# Nanobody edits against a salmon louse thioredoxin domain protein

The target is thioredoxin domain-containing protein 17 from Lepeophtheirus salmonis.

Target sequence: MKADVHGYEGFLSKVKEMEALGGTLAVLFTGSIDPSSGKSWCPDCVVAEPIVDSVMKDKTEVHFLRVFVGPRDFWKDPQCPFRTNPDTRLKSIPTLIIWKSQSKLDGYDITDPNLIAMLFED

Starting nanobody, numbered sequentially along the chain: QVQLQESGGGVVGPGGSLRLACAFSGRTSSIYLVAWFRQTPGEERDFVAAIGLDGDITSYGDFVEGRFTITRDNAKNTVNLQMNFLKPEDTADYYCAAYSKSDDGSSKVYWGQGTQVTVSS

Folding the sequences together gives this model.
């Protein structure tokens, strides 16, 4: 299953639904579209998203959830729930995690397709 | 450890073409992705195009609309951006960025100095 959600409450609801499917769930946290420009406020996310999508295209057995974290000001707040939630504890975006595991890829490493693919290796 | 030099910017009329080049030197074998960005003063940096190792992955910003083509020449250690059907809104400083693996396995980004593209009648 593949899905997109917007905001923290949408993330909580959808990740619970997709976790219930069983198997591996990959979650990509990315910057939201700025309505005034029609573009993502996160240029690093724009670079990473097509690379992540290309690798995930070949992982048809993996559930994939893309999470748009909200406006830039919401994300930059140190109390942002994506940063404080013990199951996410995000420090930066873009970030790709395997849900409920220690497997995580962030910074510029998320632009390396070999490292993305390695998240799914035993 | 990686140095980048952009070239090919200039002034062109609407509908014209330019070919930008990004030349790499230093530890070039560690580069796994090259991207072009553009920026106008006072605005956020826009993603233009990216190309992966051996050209396997190519991607473009939505505003490109099929007008630009990114290519890689491994023999010359260059990445080129062919820009066709240029519009005034394409006026910006264009930067290349090289995504590289450090000795410790971490990824780093190296930036060029930029090349100005001006589209005016």
């Amino acid at each position: 299953m593949k899905a997109d959600v917007h905001g923290y409450e949408g993330f909580l609801s959808k990740v619970k639904e997709m976790e219930a499917l069983g198997g591996t769930l990959a979650v990509l946290f990315t910057g939201s579209i700025d309505p005034s420009s029609g573009k993502s406020w996160c240029p690093d996310c724009v670079v990473a998203e097509p690379i992540v999508d290309s690798v995930m295209k070949d992982k048809t057995e993996v559930h994939f959830l893309r999470v748009f974290v909200g406006p830039r000001d919401f994300w930059k707040d140190p109390q942002c729930p994506f940063r404080t939630n013990p199951d996410t504890r995000l420090k930066s975006i873009p970030t790709l995690i395997i849900w409920k595991s220690q497997s995580k890829l962030d910074g510029y490493d998320i632009t390396d397709p070999n490292l993305i693919a390695m998240l799914f290796e035993d | 450890q990686v140095q980048l030099q952009e070239s090919g910017g200039g002034v062109v009329g609407p509908g014209g073409s330019l070919r930008l080049a990004c030349a790499f030197s230093g530890r070039t074998s560690s580069i796994y992705l090259v991207a072009w960005f553009r920026q106008t003063p006072g605005e956020e940096r826009d993603f233009v195009a990216a190309i992966g190792l051996d050209g396997d992955i190519t991607s473009y910003g939505d505003f490109v609309e099929g007008r630009f083509t990114i290519t890689r020449d491994n023999a010359k250690n260059t990445v080129n951006l062919q820009m066709n059907f240029l519009k005034p809104e394409d006026t910006a400083d264009y930067y290349c960025a090289a995504y590289s693996k450090s000795d410790d396995g971490s990824s780093k980004v190296y930036w060029g100095q930029g090349t100005q593209v001006t589209v005016s009648s």

Nobody has measured binding here; every structure and outcome is a computed prediction.

## CDR3 and the target's acidic residues

What does K101Y, in the binder's CDR3, do to the starting design?

Prediction: Predicted affinity decreases sharply. K101 forms salt bridges with target D109 and D112, which a neutral tyrosine cannot replace, and the mutant has no reliable pose. The starting sequence remains the working design.

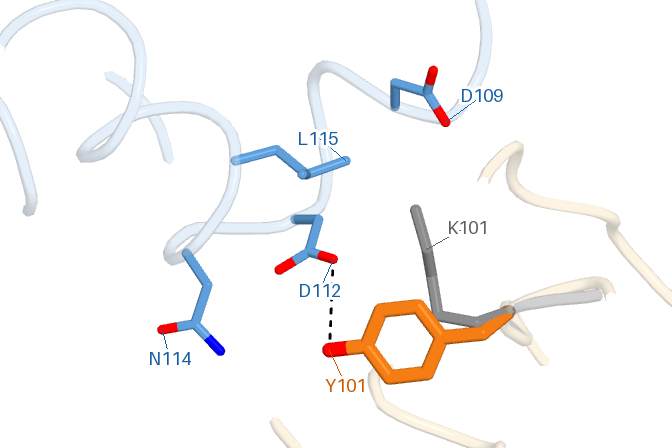
K101Y beside target D109 and D112, with the old side chain gray, the new one orange and target residues blue. In every panel, a dashed line is a polar contact in that particular model; some don't hold up in repeat predictions, and the text doesn't count them.

How does S107R, further along CDR3, fare?

Prediction: It is computed to be strongly unfavorable. Binder S107 rests against target Y108 and D109, hydrogen bonding to D109 through both backbone and side chain. The mutant cannot be placed with confidence; arginine may be too long for this close fit.

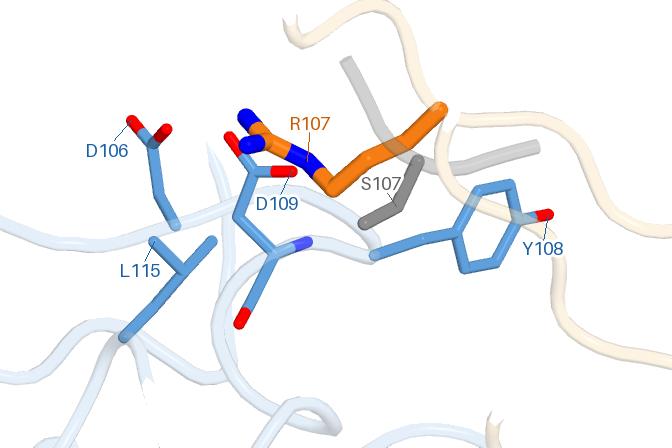
S107R, overlaid on the working design's pose, near target Y108 and D109.

What happens with K101I and G105R together in CDR3?

Prediction: The pair is expected to reduce affinity. Isoleucine gives up the salt bridges of binder K101, while arginine replaces a glycine that only grazes target D109. The pose is uncertain, but added charge at 105 apparently does not make up for its removal at 101.

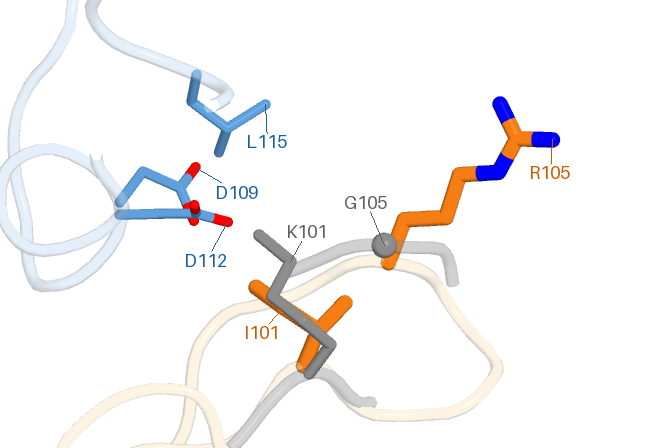
K101I and G105R, overlaid on the working design's pose, near target D109 and D112.

What about S107K in the same loop?

Prediction: A large loss of affinity is expected, with no dependable pose. Like arginine, lysine could in principle pair with target D109. Both results suggest that serine's small size and short hydrogen bond matter more here than complementary charge.

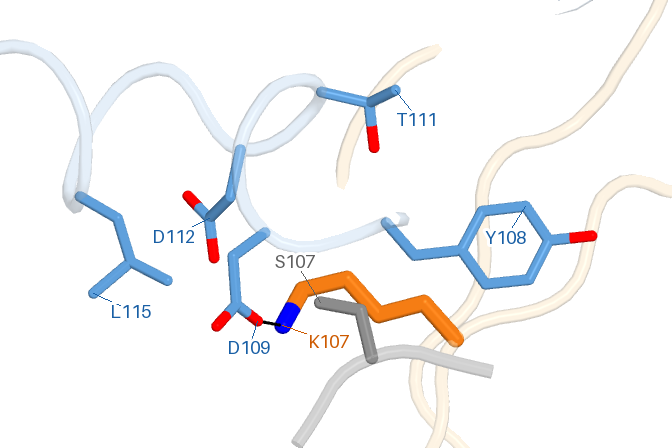
S107K with target Y108, D109 and D112.

## CDR1 and its partners

How does the binder respond to Y32R in CDR1?

Prediction: Predicted affinity falls steeply. Y32 hydrogen bonds to target T111 and the backbone of target Y108, and lies against T111 and D112. Flexible arginine probably cannot reproduce this combination of ring and hydroxyl, and no clear binding mode emerges.

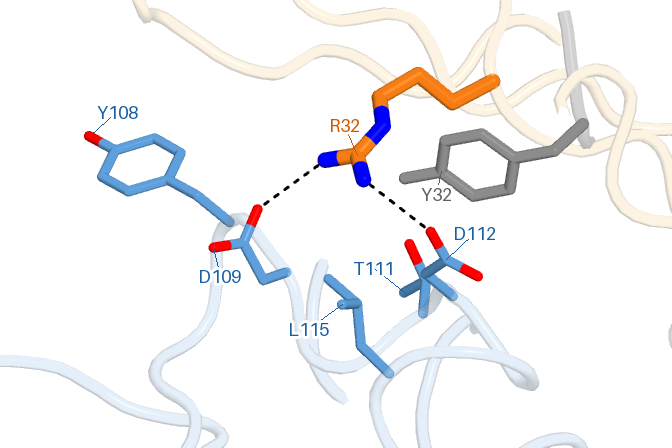
Y32R with target Y108, T111 and D112.

What comes of pairing L33N in CDR1 with V109Y in CDR3?

Prediction: The mutant is computed to be highly unfavorable. Binder L33 contacts target I51, and binder V109 contacts target Y108. Asparagine is a polar partner for isoleucine and tyrosine is much bulkier than valine, so either edit could explain the unresolved pose.

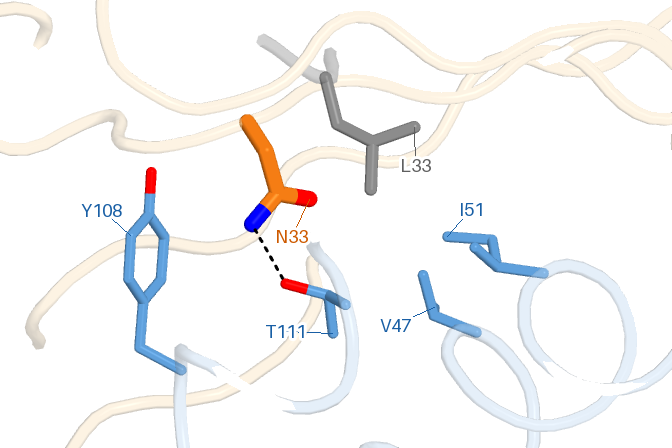
L33N among target V47, I51 and T111.

And Y32E in CDR1 with I57G in CDR2?

Prediction: These edits are expected to reduce affinity greatly, and the pose is unreliable. Glutamate replaces the binder's hydrogen-bonding ring with a negative charge near target D112. Glycine removes the side chain that touches target P113. Both plausibly contribute.

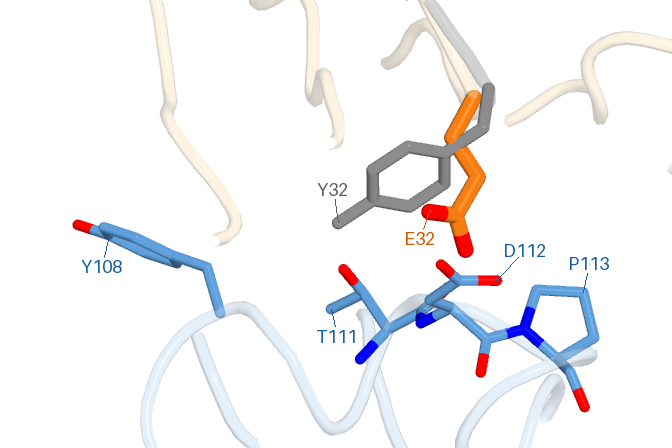
Y32E, overlaid on the working design's pose, near target Y108, T111 and D112.

## The middle of CDR3

What is the effect of combining K101R and S106R?

Prediction: Predicted affinity increases, and both edits enter the working design. Binder R101 lies against target D112 and keeps that salt bridge, though not the one to D109. R106 only brushes D109, as serine did, and binder S107 loses its packing there. Extra positive charge may suit this acidic patch, but neither edit can be credited alone.

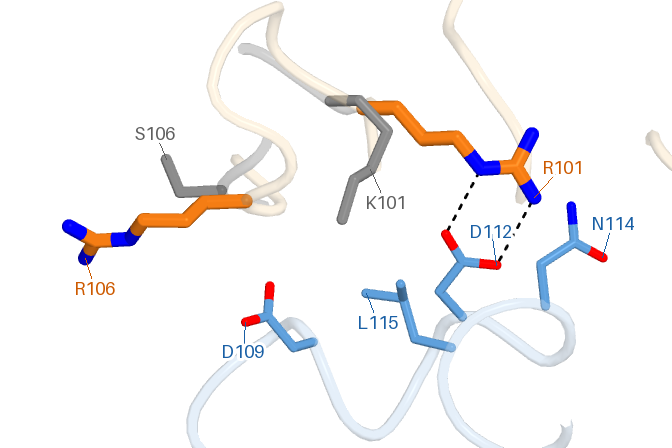
K101R and S106R with target D109 and D112.

Does the binder edit K108A matter?

Prediction: It is computed to be very unfavorable, so lysine stays. Binder K108 has no persistent target contact, and alanine merely skims target Y108. The contacts do not explain this loss; loop shape or overall charge might.

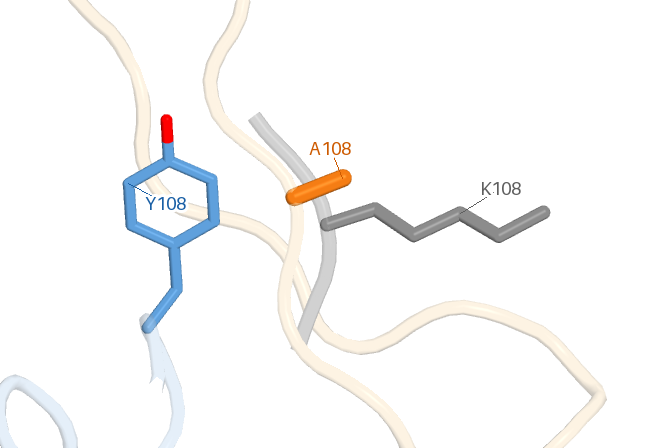
Binder K108A beside target Y108.

## CDR1, CDR2 and the target's helices

How do Y32F in CDR1 and G105R in CDR3 fare together?

Prediction: Predicted affinity decreases substantially. Binder F32 still sits against target T111 and D112 but loses the hydrogen bonds to Y108 and T111. G105 now grazes target L115, whereas R105 finds no lasting partner; binder S107 regains packing against D109. The missing hydroxyl is a likely cause, though G105R may share responsibility.

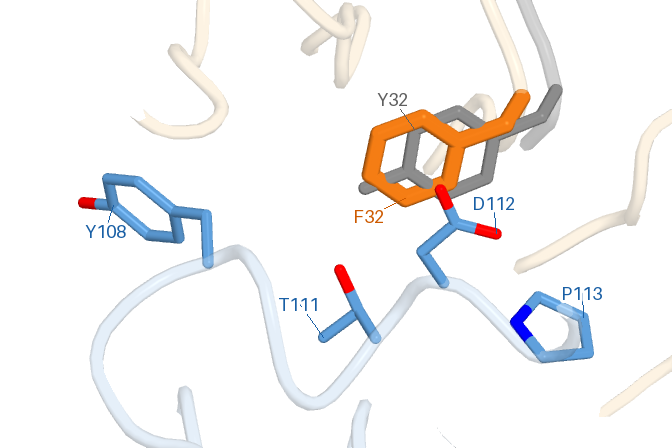
Y32F with target Y108, T111 and D112.

What follows from Y32V in CDR1 plus S59Q in CDR2?

Prediction: A major drop in affinity is expected. Valine has neither the ring nor the hydroxyl of binder Y32, and glutamine lengthens a small side chain that meets target P50. With no trustworthy pose, their effects cannot be separated.

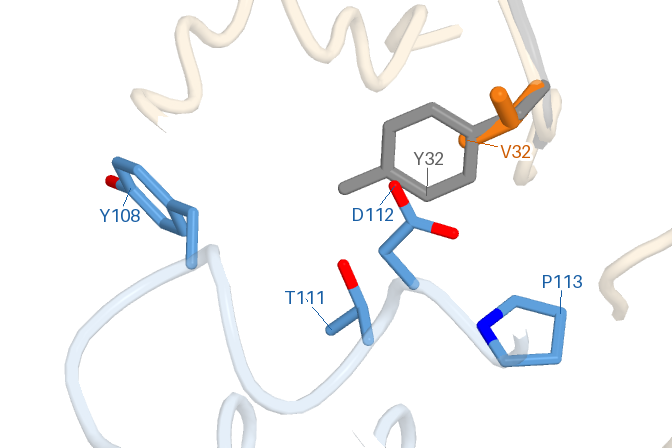
Y32V, overlaid on the working design's pose, near target Y108, T111 and D112.

What does I57L do in CDR2?

Prediction: It is expected to enhance affinity and is carried forward. In the working design, binder I57 now contacts target I51 and S54; leucine keeps only I51. No new contact explains the gain, but leucine's different branching may fit this nonpolar spot more comfortably.

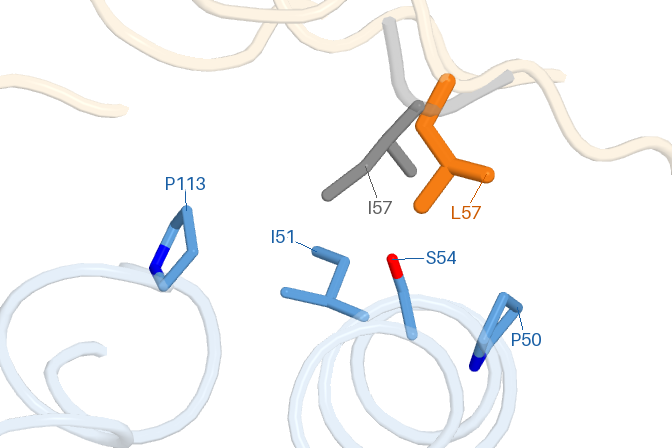
I57L with target P50, I51 and S54.

How about the adjacent CDR1 edits Y32K and L33I?

Prediction: Together they are computed to be strongly unfavorable, leaving the pose undetermined. Lysine removes the binder's aromatic contact with target T111 and D112, and isoleucine reshapes the side chain facing target I51. Given Y32R, losing tyrosine could be explanation enough.

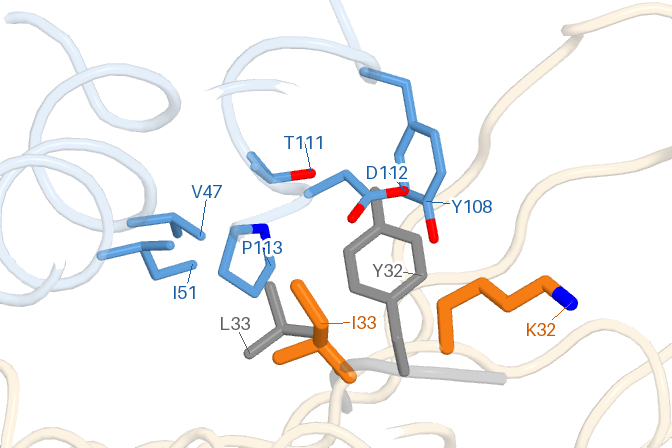
Y32K and L33I with target I51, Y108, T111 and D112.

What happens when L33M in CDR1 accompanies S59M in CDR2?

Prediction: Predicted affinity declines sharply. Binder M33 retains the contact with target I51, and M59 reaches I51 as well as P50, while binder R101 loses its packing against target D112. The longer side chains may shift the binder, though the contacts explain little of so large a loss.

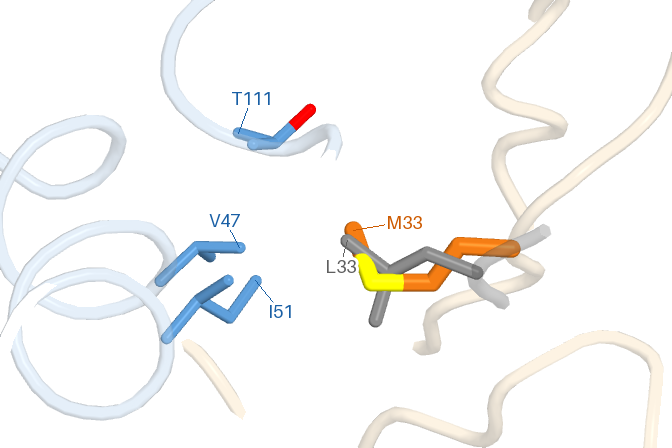
L33M among target V47, I51 and T111.

## Along CDR3 and into CDR2

What do the CDR3 edits Y99P and R106L bring?

Prediction: They are expected to reduce affinity considerably, and the mutant has no well-defined pose. Binder Y99 leans on target T111, and R106 by now forms a salt bridge with target D109. Leucine cannot keep that bridge, while proline removes the ring and may distort the loop.

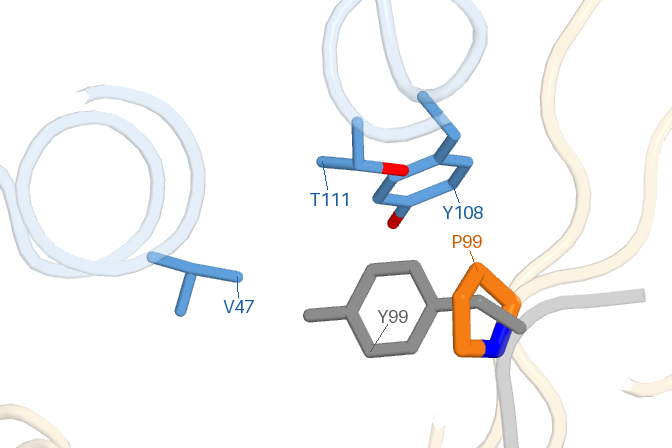
Y99P, overlaid on the working design's pose, near target V47, Y108 and T111.

How does G52L in CDR2 fare alongside V109Q in CDR3?

Prediction: The combination is computed to be favorable, and both edits are kept. Binder L52 reaches target P113, where glycine had no stable contact. Binder Q109 preserves valine's packing against target Y108 and adds a hydrogen bond to it. Either new interaction could account for the gain.

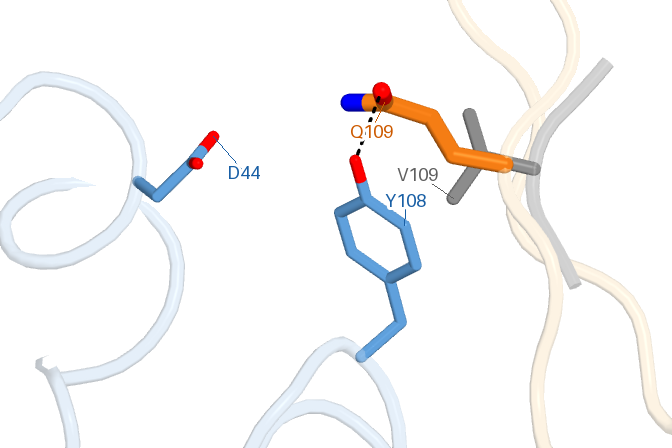
Binder V109Q with target D44 and Y108.

## What the target wants from a binder

The best design carries G52L, I57L, K101R, S106R and V109Q. Its modelled interface is confident, and its predicted affinity is far above that of the start.

Final sequence: QVQLQESGGGVVGPGGSLRLACAFSGRTSSIYLVAWFRQTPGEERDFVAAILLDGDLTSYGDFVEGRFTITRDNAKNTVNLQMNFLKPEDTADYYCAAYSRSDDGRSKQYWGQGTQVTVSS

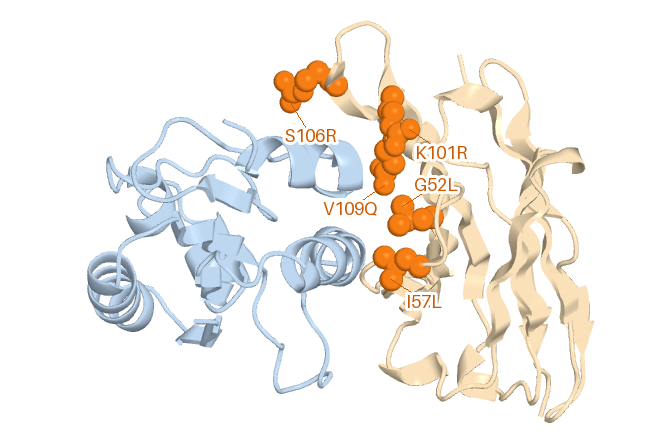
The final complex, with the target pale blue, the binder pale orange and side chains that differ from the start as orange spheres.

Around target Y108 to D112, the predictions favor precise polar contacts. Binder Y32 supplies a ring and a hydroxyl, and every mutant replacing it is computed to be much worse. Small S107 fits against target Y108 and D109, while Y99 and Q109 also engage Y108. Positive side chains suit the acidic residues, with binder R101 facing target D112 and R106 facing D109.

Elsewhere, the predictions favor mostly nonpolar packing: binder L33 and L57 against target I51, L52 against P113, and little S59 against P50. In the framework, which no edit tested, binder F37 and F47 cover target P43, V46 and V47, and binder D46 pairs with target K39.

The predictions argue against replacing binder Y32, neutralizing 101, putting long basic side chains at 107, or trimming K108 to alanine. Mutants with edits at 33, 59, 99 or 105 also fare worse, but each carries another edit, so the case against those changes is less certain.